A phenylalanine set in a strand, with small hydrophobic residues and acidic side chains for neighbours, marked the binding site on the target, a DUF2185 domain-containing protein from Paenibacillus. The binder was a nanobody. All structures here were predicted, and every effect reflects a model's assessment of the interface, not a measurement.

Target sequence: MSKSWSFEDPENLAVFTTREILERVKPIKYVSHDEEDGAWQFHTGEHTKEEDARIITLEEATKIDPSIFELANLPLGWIAFRRDKTEEWTREKY

Starting nanobody, numbered sequentially along the chain: QLQLQESGPGLVKPSETLSLTCTVSGGSISDGSVLWGWIRQPPGKGLEWIGHIAYGGITNYEPSLENRVTISVDTSKNQFSLKLSSVTAADTAVYYCARREALGRLAHRGQGTLVTVSS

Structure prediction before any mutation:
Amino acid sequence: MSKSWSFEDPENLAVFTTREILERVKPIKYVSHDEEDGAWQFHTGEHTKEEDARIITLEEATKIDPSIFELANLPLGWIAFRRDKTEEWTREKY
Amino acid sequence: QLQLQESGPGLVKPSETLSLTCTVSGGSISDGSVLWGWIRQPPGKGLEWIGHIAYGGITNYEPSLENRVTISVDTSKNQFSLKLSSVTAADTAVYYCARREALGRLAHRGQGTLVTVSS
């Protein structure tokens, strides 16, 4: 059976990401759970051009990189980052 | 220049529906890379997120408000709107519409409009 949904947010929550993550060219290395509006963002950790911003569902993000399920309990106002996809997430209150 | 302008009644009676419209100029409501949202600031309190809508129709609302809130888009007028039903004095606040970008936490918001809920 598939892994159960562990986020408190619904599967269809709109989340931010980038073209490079959608195209699987670069990994997710920076995640934020924003206090202002509850938004989730999934970034490469590098500068992102405005034209490369994308909105997808949270479920789509978990399919691109299931390791973000480790961050399902990341509190509002926190970030998580790593140097590459083989390292553990470092969590920090923003 | 991108601008967001709130409009709607400044006084709403208890139990009625608060209805606001945000008119977007200098940009397109059909931009699929941003979220269009509403936030508010009650007197003496911090900003509170109400909800947002992505172009394409996905809406996400603050859970405590979810059963009273509707956010919708009118692409022909380049507008999006807020309806908050069954208001009480606790809903008195300055209401802001906002364009939320992926690269910034909060990019642009309107000037805000005070809505008072009072008998």

That phenylalanine, Phe16, was met by the binder's Leu35 in CDR1 and by Arg100 and Ala102 in CDR3. CDR2 lay against target Leu13, Ala14 and Ile55, while CDR3 also reached the acidic Asp34, Glu36 and Asp37. This nanobody served as the initial working design.

Mutating binder Arg100 to Trp was predicted to impair binding severely. The arginine had rested on target Phe16 and formed salt bridges with Asp34 and Asp37. The variant could not be placed reliably, but a bulky, neutral indole was presumably a poor partner for the carboxylates.

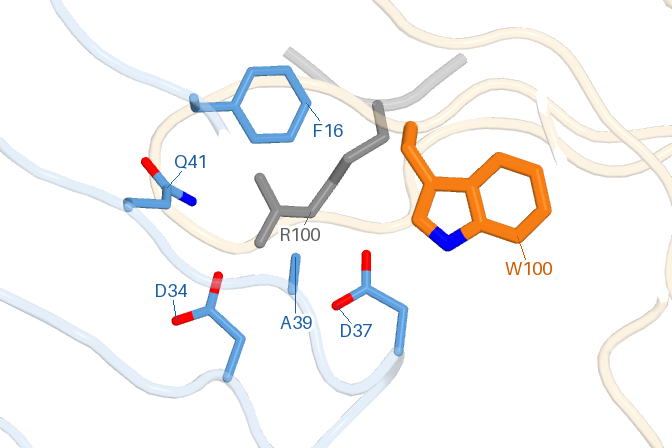
Arg100 to Trp, with the old side chain in gray, the new one in orange, and target residues including Phe16, Asp34 and Asp37 in blue. The close-ups each come from a single predicted structure, whose polar contacts are dashed; the text counts only contacts that most of the models share.

With Asn60 to Met in CDR2, predicted affinity fell. Asn60 had touched target Leu13 and hydrogen-bonded to the backbone of Ala14. Methionine gave no dependable pose, and it lacked the amide that made this bond.

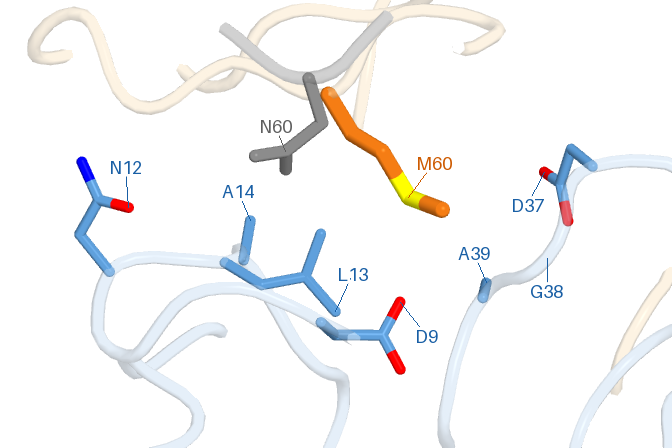
Asn60 to Met, near target Asn12, Leu13 and Ala14.

Arg100 to Val left the nanobody less likely to bind, by the model. Its placement was uncertain, though a short hydrocarbon could not have replaced the salt bridges to target Asp34 and Asp37.

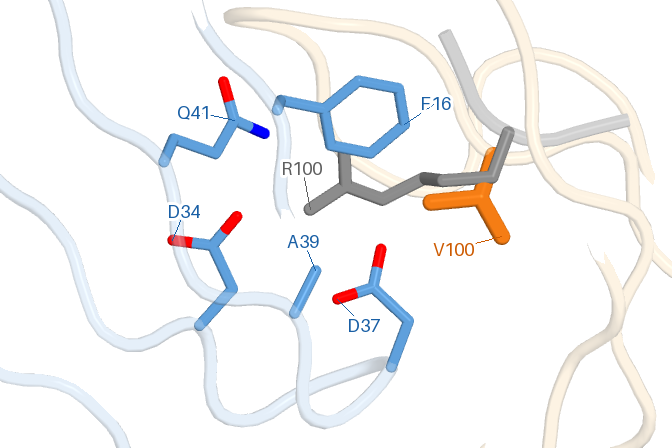
Arg100 to Val, with target Phe16, Asp34 and Asp37.

Predicted binding was much weaker for Arg100 to Asn. Again no trustworthy complex emerged. Polarity alone apparently did not satisfy the target aspartates, which suggested a need for charge, reach or both.

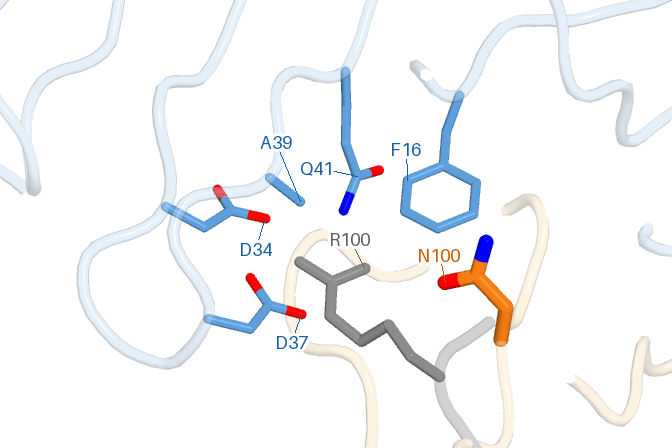
Arg100 to Asn, with target Phe16, Asp34 and Asp37.

Gly32 to Gln, in CDR1, left predicted affinity essentially unchanged. Glycine and glutamine alike only grazed target Ile55, so the added side chain seemed to have little to engage. The mutation was not kept.

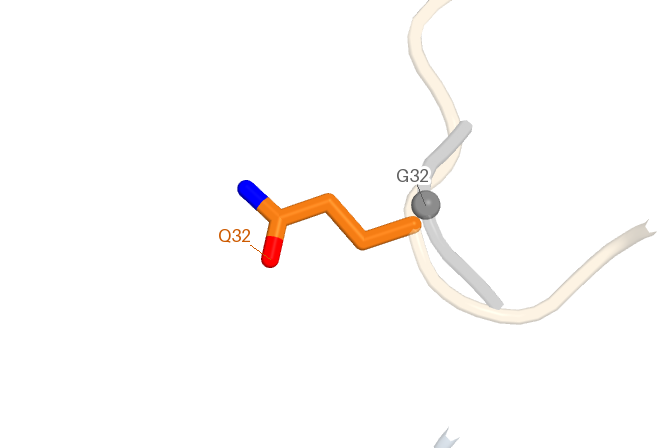
Gly32 to Gln, with no target residue near enough to be drawn.

Asn60 to Gly was predicted to be harmful. The model settled on no clear pose, but removing the side chain would have forfeited its contact with target Leu13 and its hydrogen bond to Ala14.

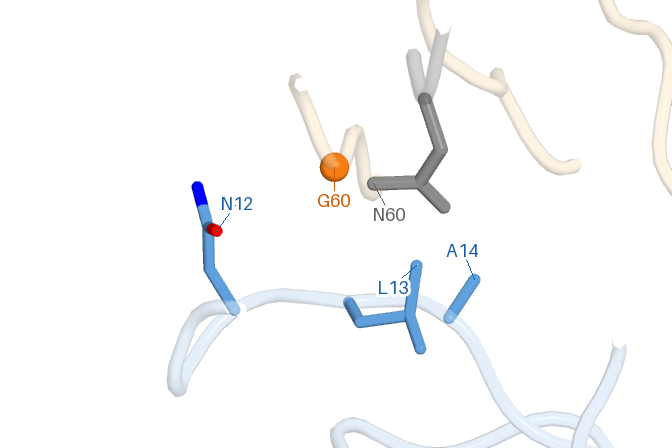
Asn60 to Gly, beside target Asn12, Leu13 and Ala14.

Predicted affinity rose sharply with Gly104 to Leu in CDR3. Whereas glycine had merely brushed target Gln41, Leu104 made a backbone hydrogen bond to it. Target Glu36 also gained a hydrogen bond from the backbone of binder Ala107 and a salt bridge with binder Arg109. Since none of these involved the leucine side chain, replacing the flexible glycine may have acted by favoring a better-fitting loop conformation. This variant became the working design.

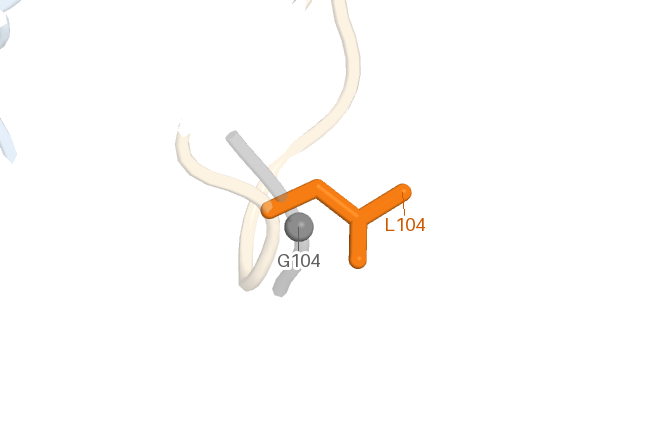
Gly104 to Leu, with no target residue within drawing range.

On that background, Asn60 to Arg made the nanobody far less likely to bind, by the model. The asparagine had been hydrogen-bonded to the backbone of target Asn12 and Ala14 while leaning on Leu13. Arginine yielded no reliable structure and was probably too long to reproduce that close fit.

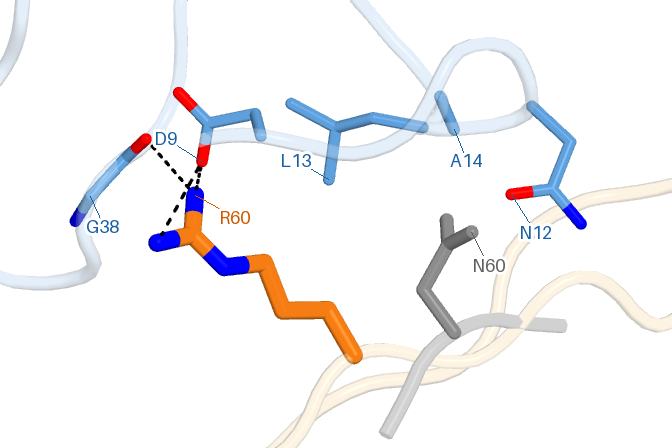
Asn60 to Arg, near target Asp9, Asn12, Leu13 and Ala14.

Arg105 to His, in CDR3, was predicted to improve binding. Arg105, paired with target Glu36 at the start, lay only against Tyr94 in the working design. Histidine kept that contact and also nestled against Asp34, forming a hydrogen bond to it. A compact polar ring seemed to suit this spot, and the mutation was carried forward alongside Leu104.

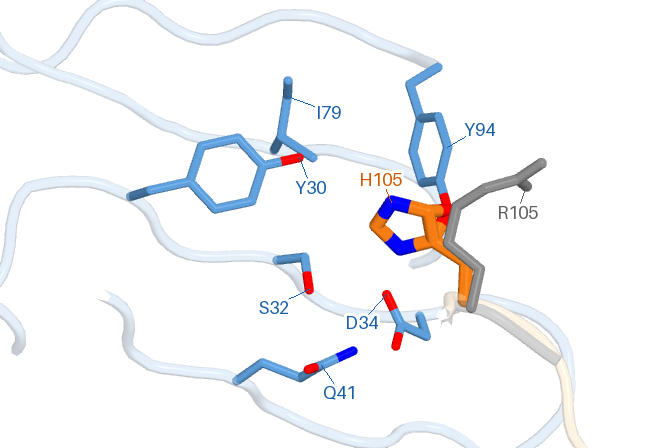
Arg105 to His, among target residues including Asp34, Gln41 and Tyr94.

Predicted binding weakened when binder Leu35 was changed to Phe. Leucine had sat against target Ala14, Phe16 and Ile55. The ring retained these and added Val15, but framework Leu47 lost touch with target Glu36. The extra bulk may have shifted how the nanobody was seated.

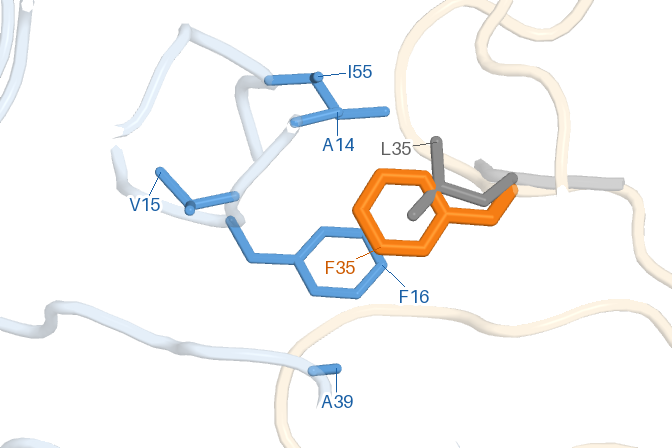
Leu35 to Phe, against target Ala14, Val15, Phe16 and Ile55.

Ile58 to Asn, in CDR2, caused a steep fall in predicted affinity. Isoleucine had covered target Ala14 and Thr57, whereas asparagine hydrogen-bonded to the backbone of Asn12. Binder Asn60 also gained a bond to Asn12, and binder Leu103 parted from target His43. The new polar contacts apparently did not repay the lost nonpolar packing.

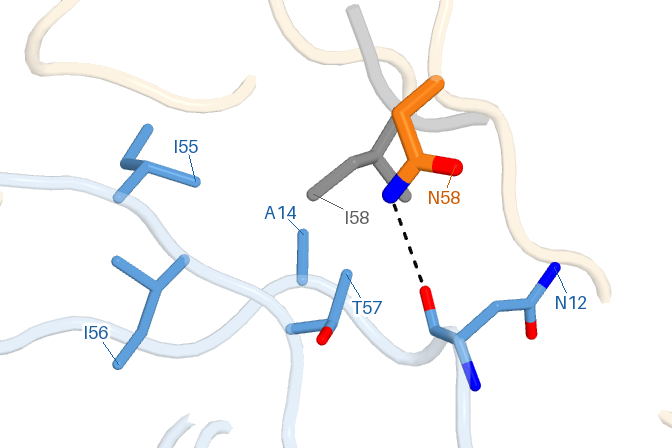
Ile58 to Asn, near target Asn12, Ala14 and Thr57.

Ala107 to Tyr, in CDR3, was predicted to be very harmful. Alanine had bonded through its backbone to target Glu36. The large ring might have disturbed that arrangement, but without a credible pose the cause remained unclear.

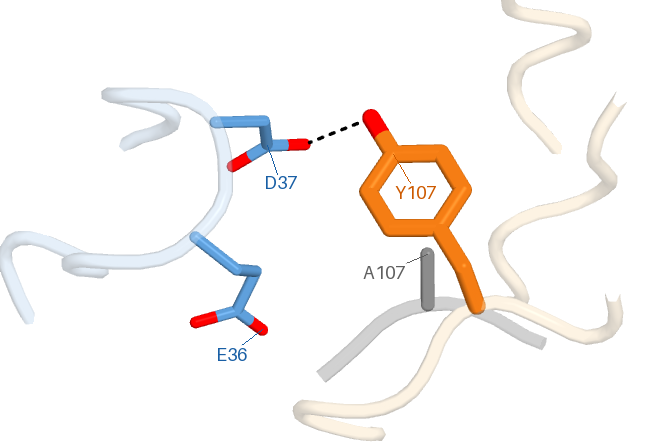
Ala107 to Tyr, beside target Glu36 and Asp37.

Arg100 to Lys gave stronger predicted binding. Like arginine, lysine lay along target Phe16 and Asp37 and formed salt bridges with Asp34 and Asp37, so the contacts did not explain the gain. Taken with the Trp, Val and Asn variants, the result pointed to a preference for a long, positively charged side chain. Lys100 joined Leu104 and His105 in the working design.

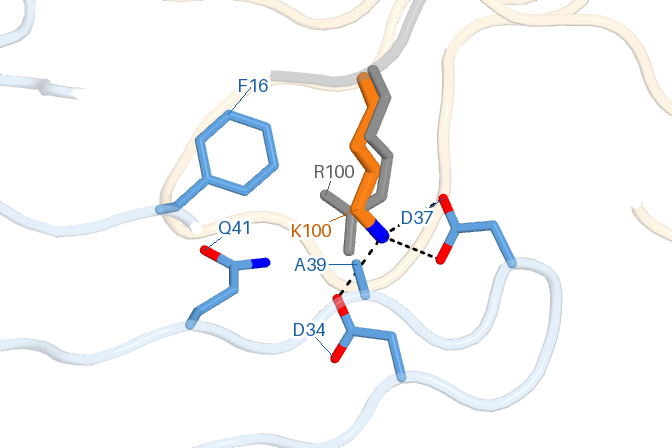
Arg100 to Lys, with target Phe16, Asp34 and Asp37.

Leu35 to Phe, repeated with Lys100 present, was predicted to impair binding greatly. The ring again added target Val15 to leucine's contacts with Ala14, Phe16 and Ile55, and this time binder Ile58 came away from target Thr57. In both backgrounds a local gain came with a loss elsewhere, as if leucine already filled the available space.

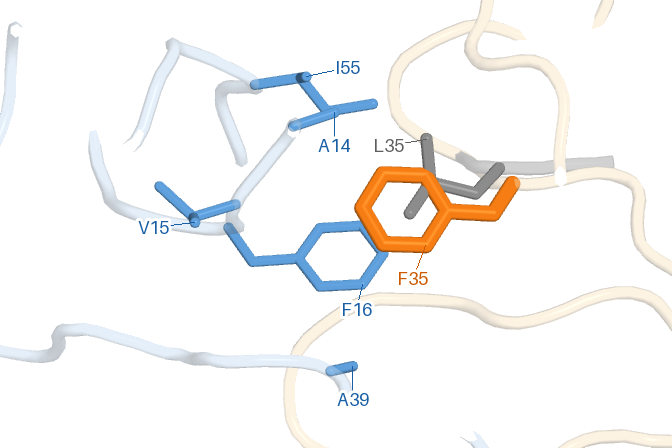
Leu35 to Phe, with target Ala14, Val15, Phe16 and Ile55.

For Asn60 to Lys, predicted affinity dropped steeply. Lysine stayed on target Leu13 but gave up the backbone bonds to Asn12 and Ala14, reaching instead for a salt bridge with Asp9 and a hydrogen bond to the Gly38 backbone. The binder shifted: its Trp49 met target Glu36 and Gly38, and its His52 bonded to the Asp37 backbone. Meanwhile its Leu35 and Ile58 left target Ala14, and its Leu47 left Glu36. The new contacts seemed a poor exchange for the alignment that asparagine had supported.

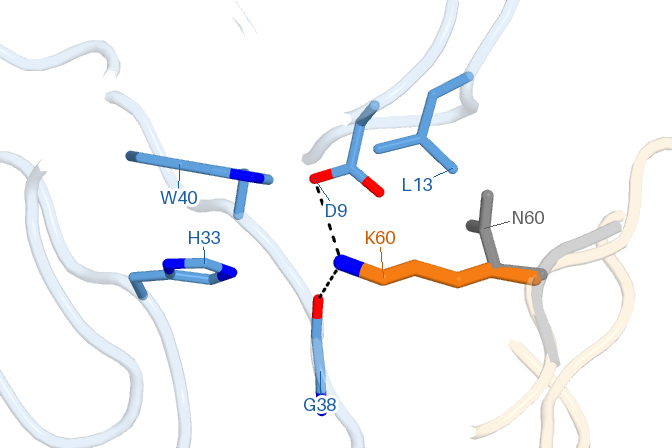
Asn60 to Lys, with the old binder laid onto the new pose, near target Asp9, Leu13 and Gly38.

Ala54 to Val, in CDR2, was predicted to be harmless but brought no benefit. Either residue contacted target Ile55. With valine, binder Leu35 lost target Ala14 and binder Ile58 lost Thr57, which suggested that those particular contacts were not decisive. Alanine was retained.

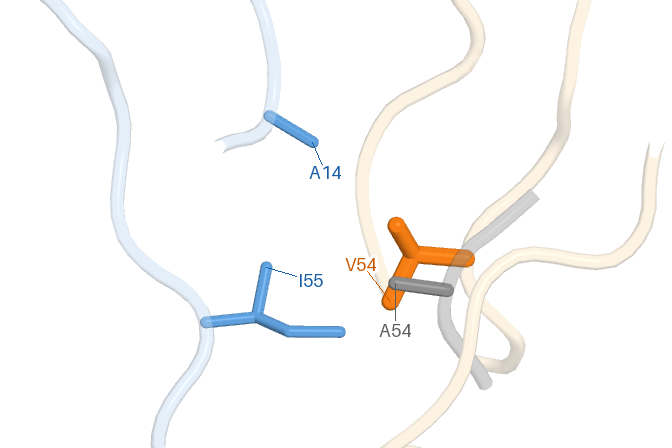
Ala54 to Val, beside target Ala14 and Ile55.

When Ala107 to Tyr was repeated with Lys100 present, the nanobody was about as likely to bind as the working design, by the model. Here alanine had only skimmed target Asp37. Tyrosine lay against Glu36 and Asp37, bonding to the former through its backbone and also hydrogen-bonding to the latter. These gains were perhaps offset by lost packing of binder Leu35, Leu47 and Lys100 against target Ala14, Glu36 and Asp37, respectively. The mutation was not adopted, but its predicted effect had clearly depended on the residue at binder position 100.

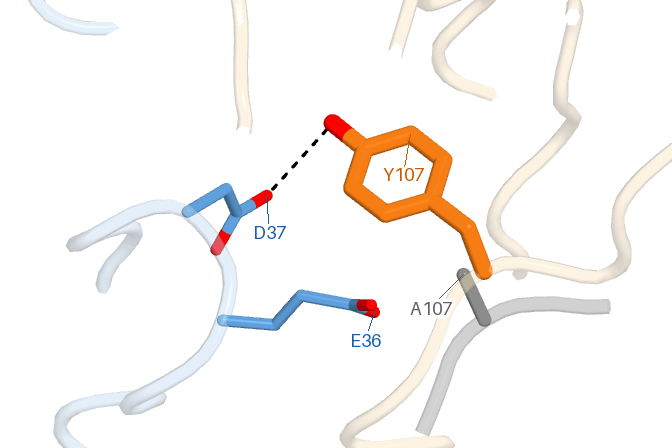
Ala107 to Tyr, with target Glu36 and Asp37.

The best design overall combined Gly104 to Leu, Arg105 to His and Arg100 to Lys. Its predicted binding was far stronger than that of the starting nanobody, and its interface was modelled with confidence.

Final sequence: QLQLQESGPGLVKPSETLSLTCTVSGGSISDGSVLWGWIRQPPGKGLEWIGHIAYGGITNYEPSLENRVTISVDTSKNQFSLKLSSVTAADTAVYYCARKEALLHLAHRGQGTLVTVSS

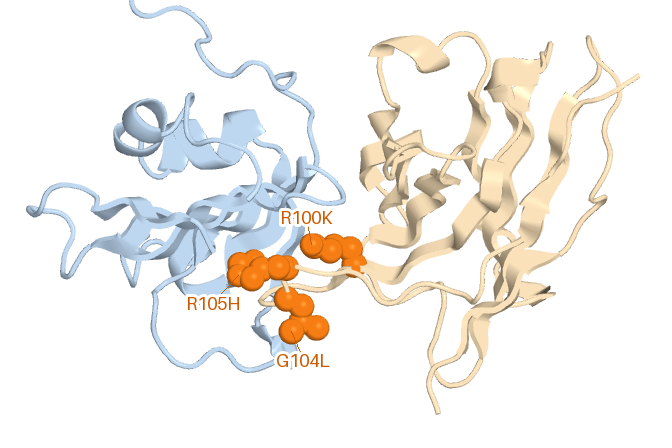
The whole final complex, with the target in pale blue, the binder in pale orange and the side chains that differ from the start as orange spheres.

In CDR3, the predictions favored a long cation at position 100, lysine above arginine, lying across target Phe16 and pairing with Asp34 and Asp37. They preferred leucine to glycine at 104, where the backbone of binder residues 103 and 104 bonded to target Gln41, and histidine at 105, against Asp34 and Tyr94. In the other loops they favored medium-sized aliphatic residues, Leu35 and Ile58, over the surface formed by target Ala14, Phe16, Ile55 and Thr57, together with the short amide of Asn60 against the target backbone at Asn12 and Ala14.

The changes to avoid, by the model, were a neutral residue at binder position 100, an aromatic ring at 35, a polar amide at 58, and any of the replacements tried at 60. Positions 32 and 54 accepted the mutations tested without gain, and tyrosine at 107 was at best neutral. Added contacts alone did not ensure stronger predicted binding, particularly when they displaced existing ones.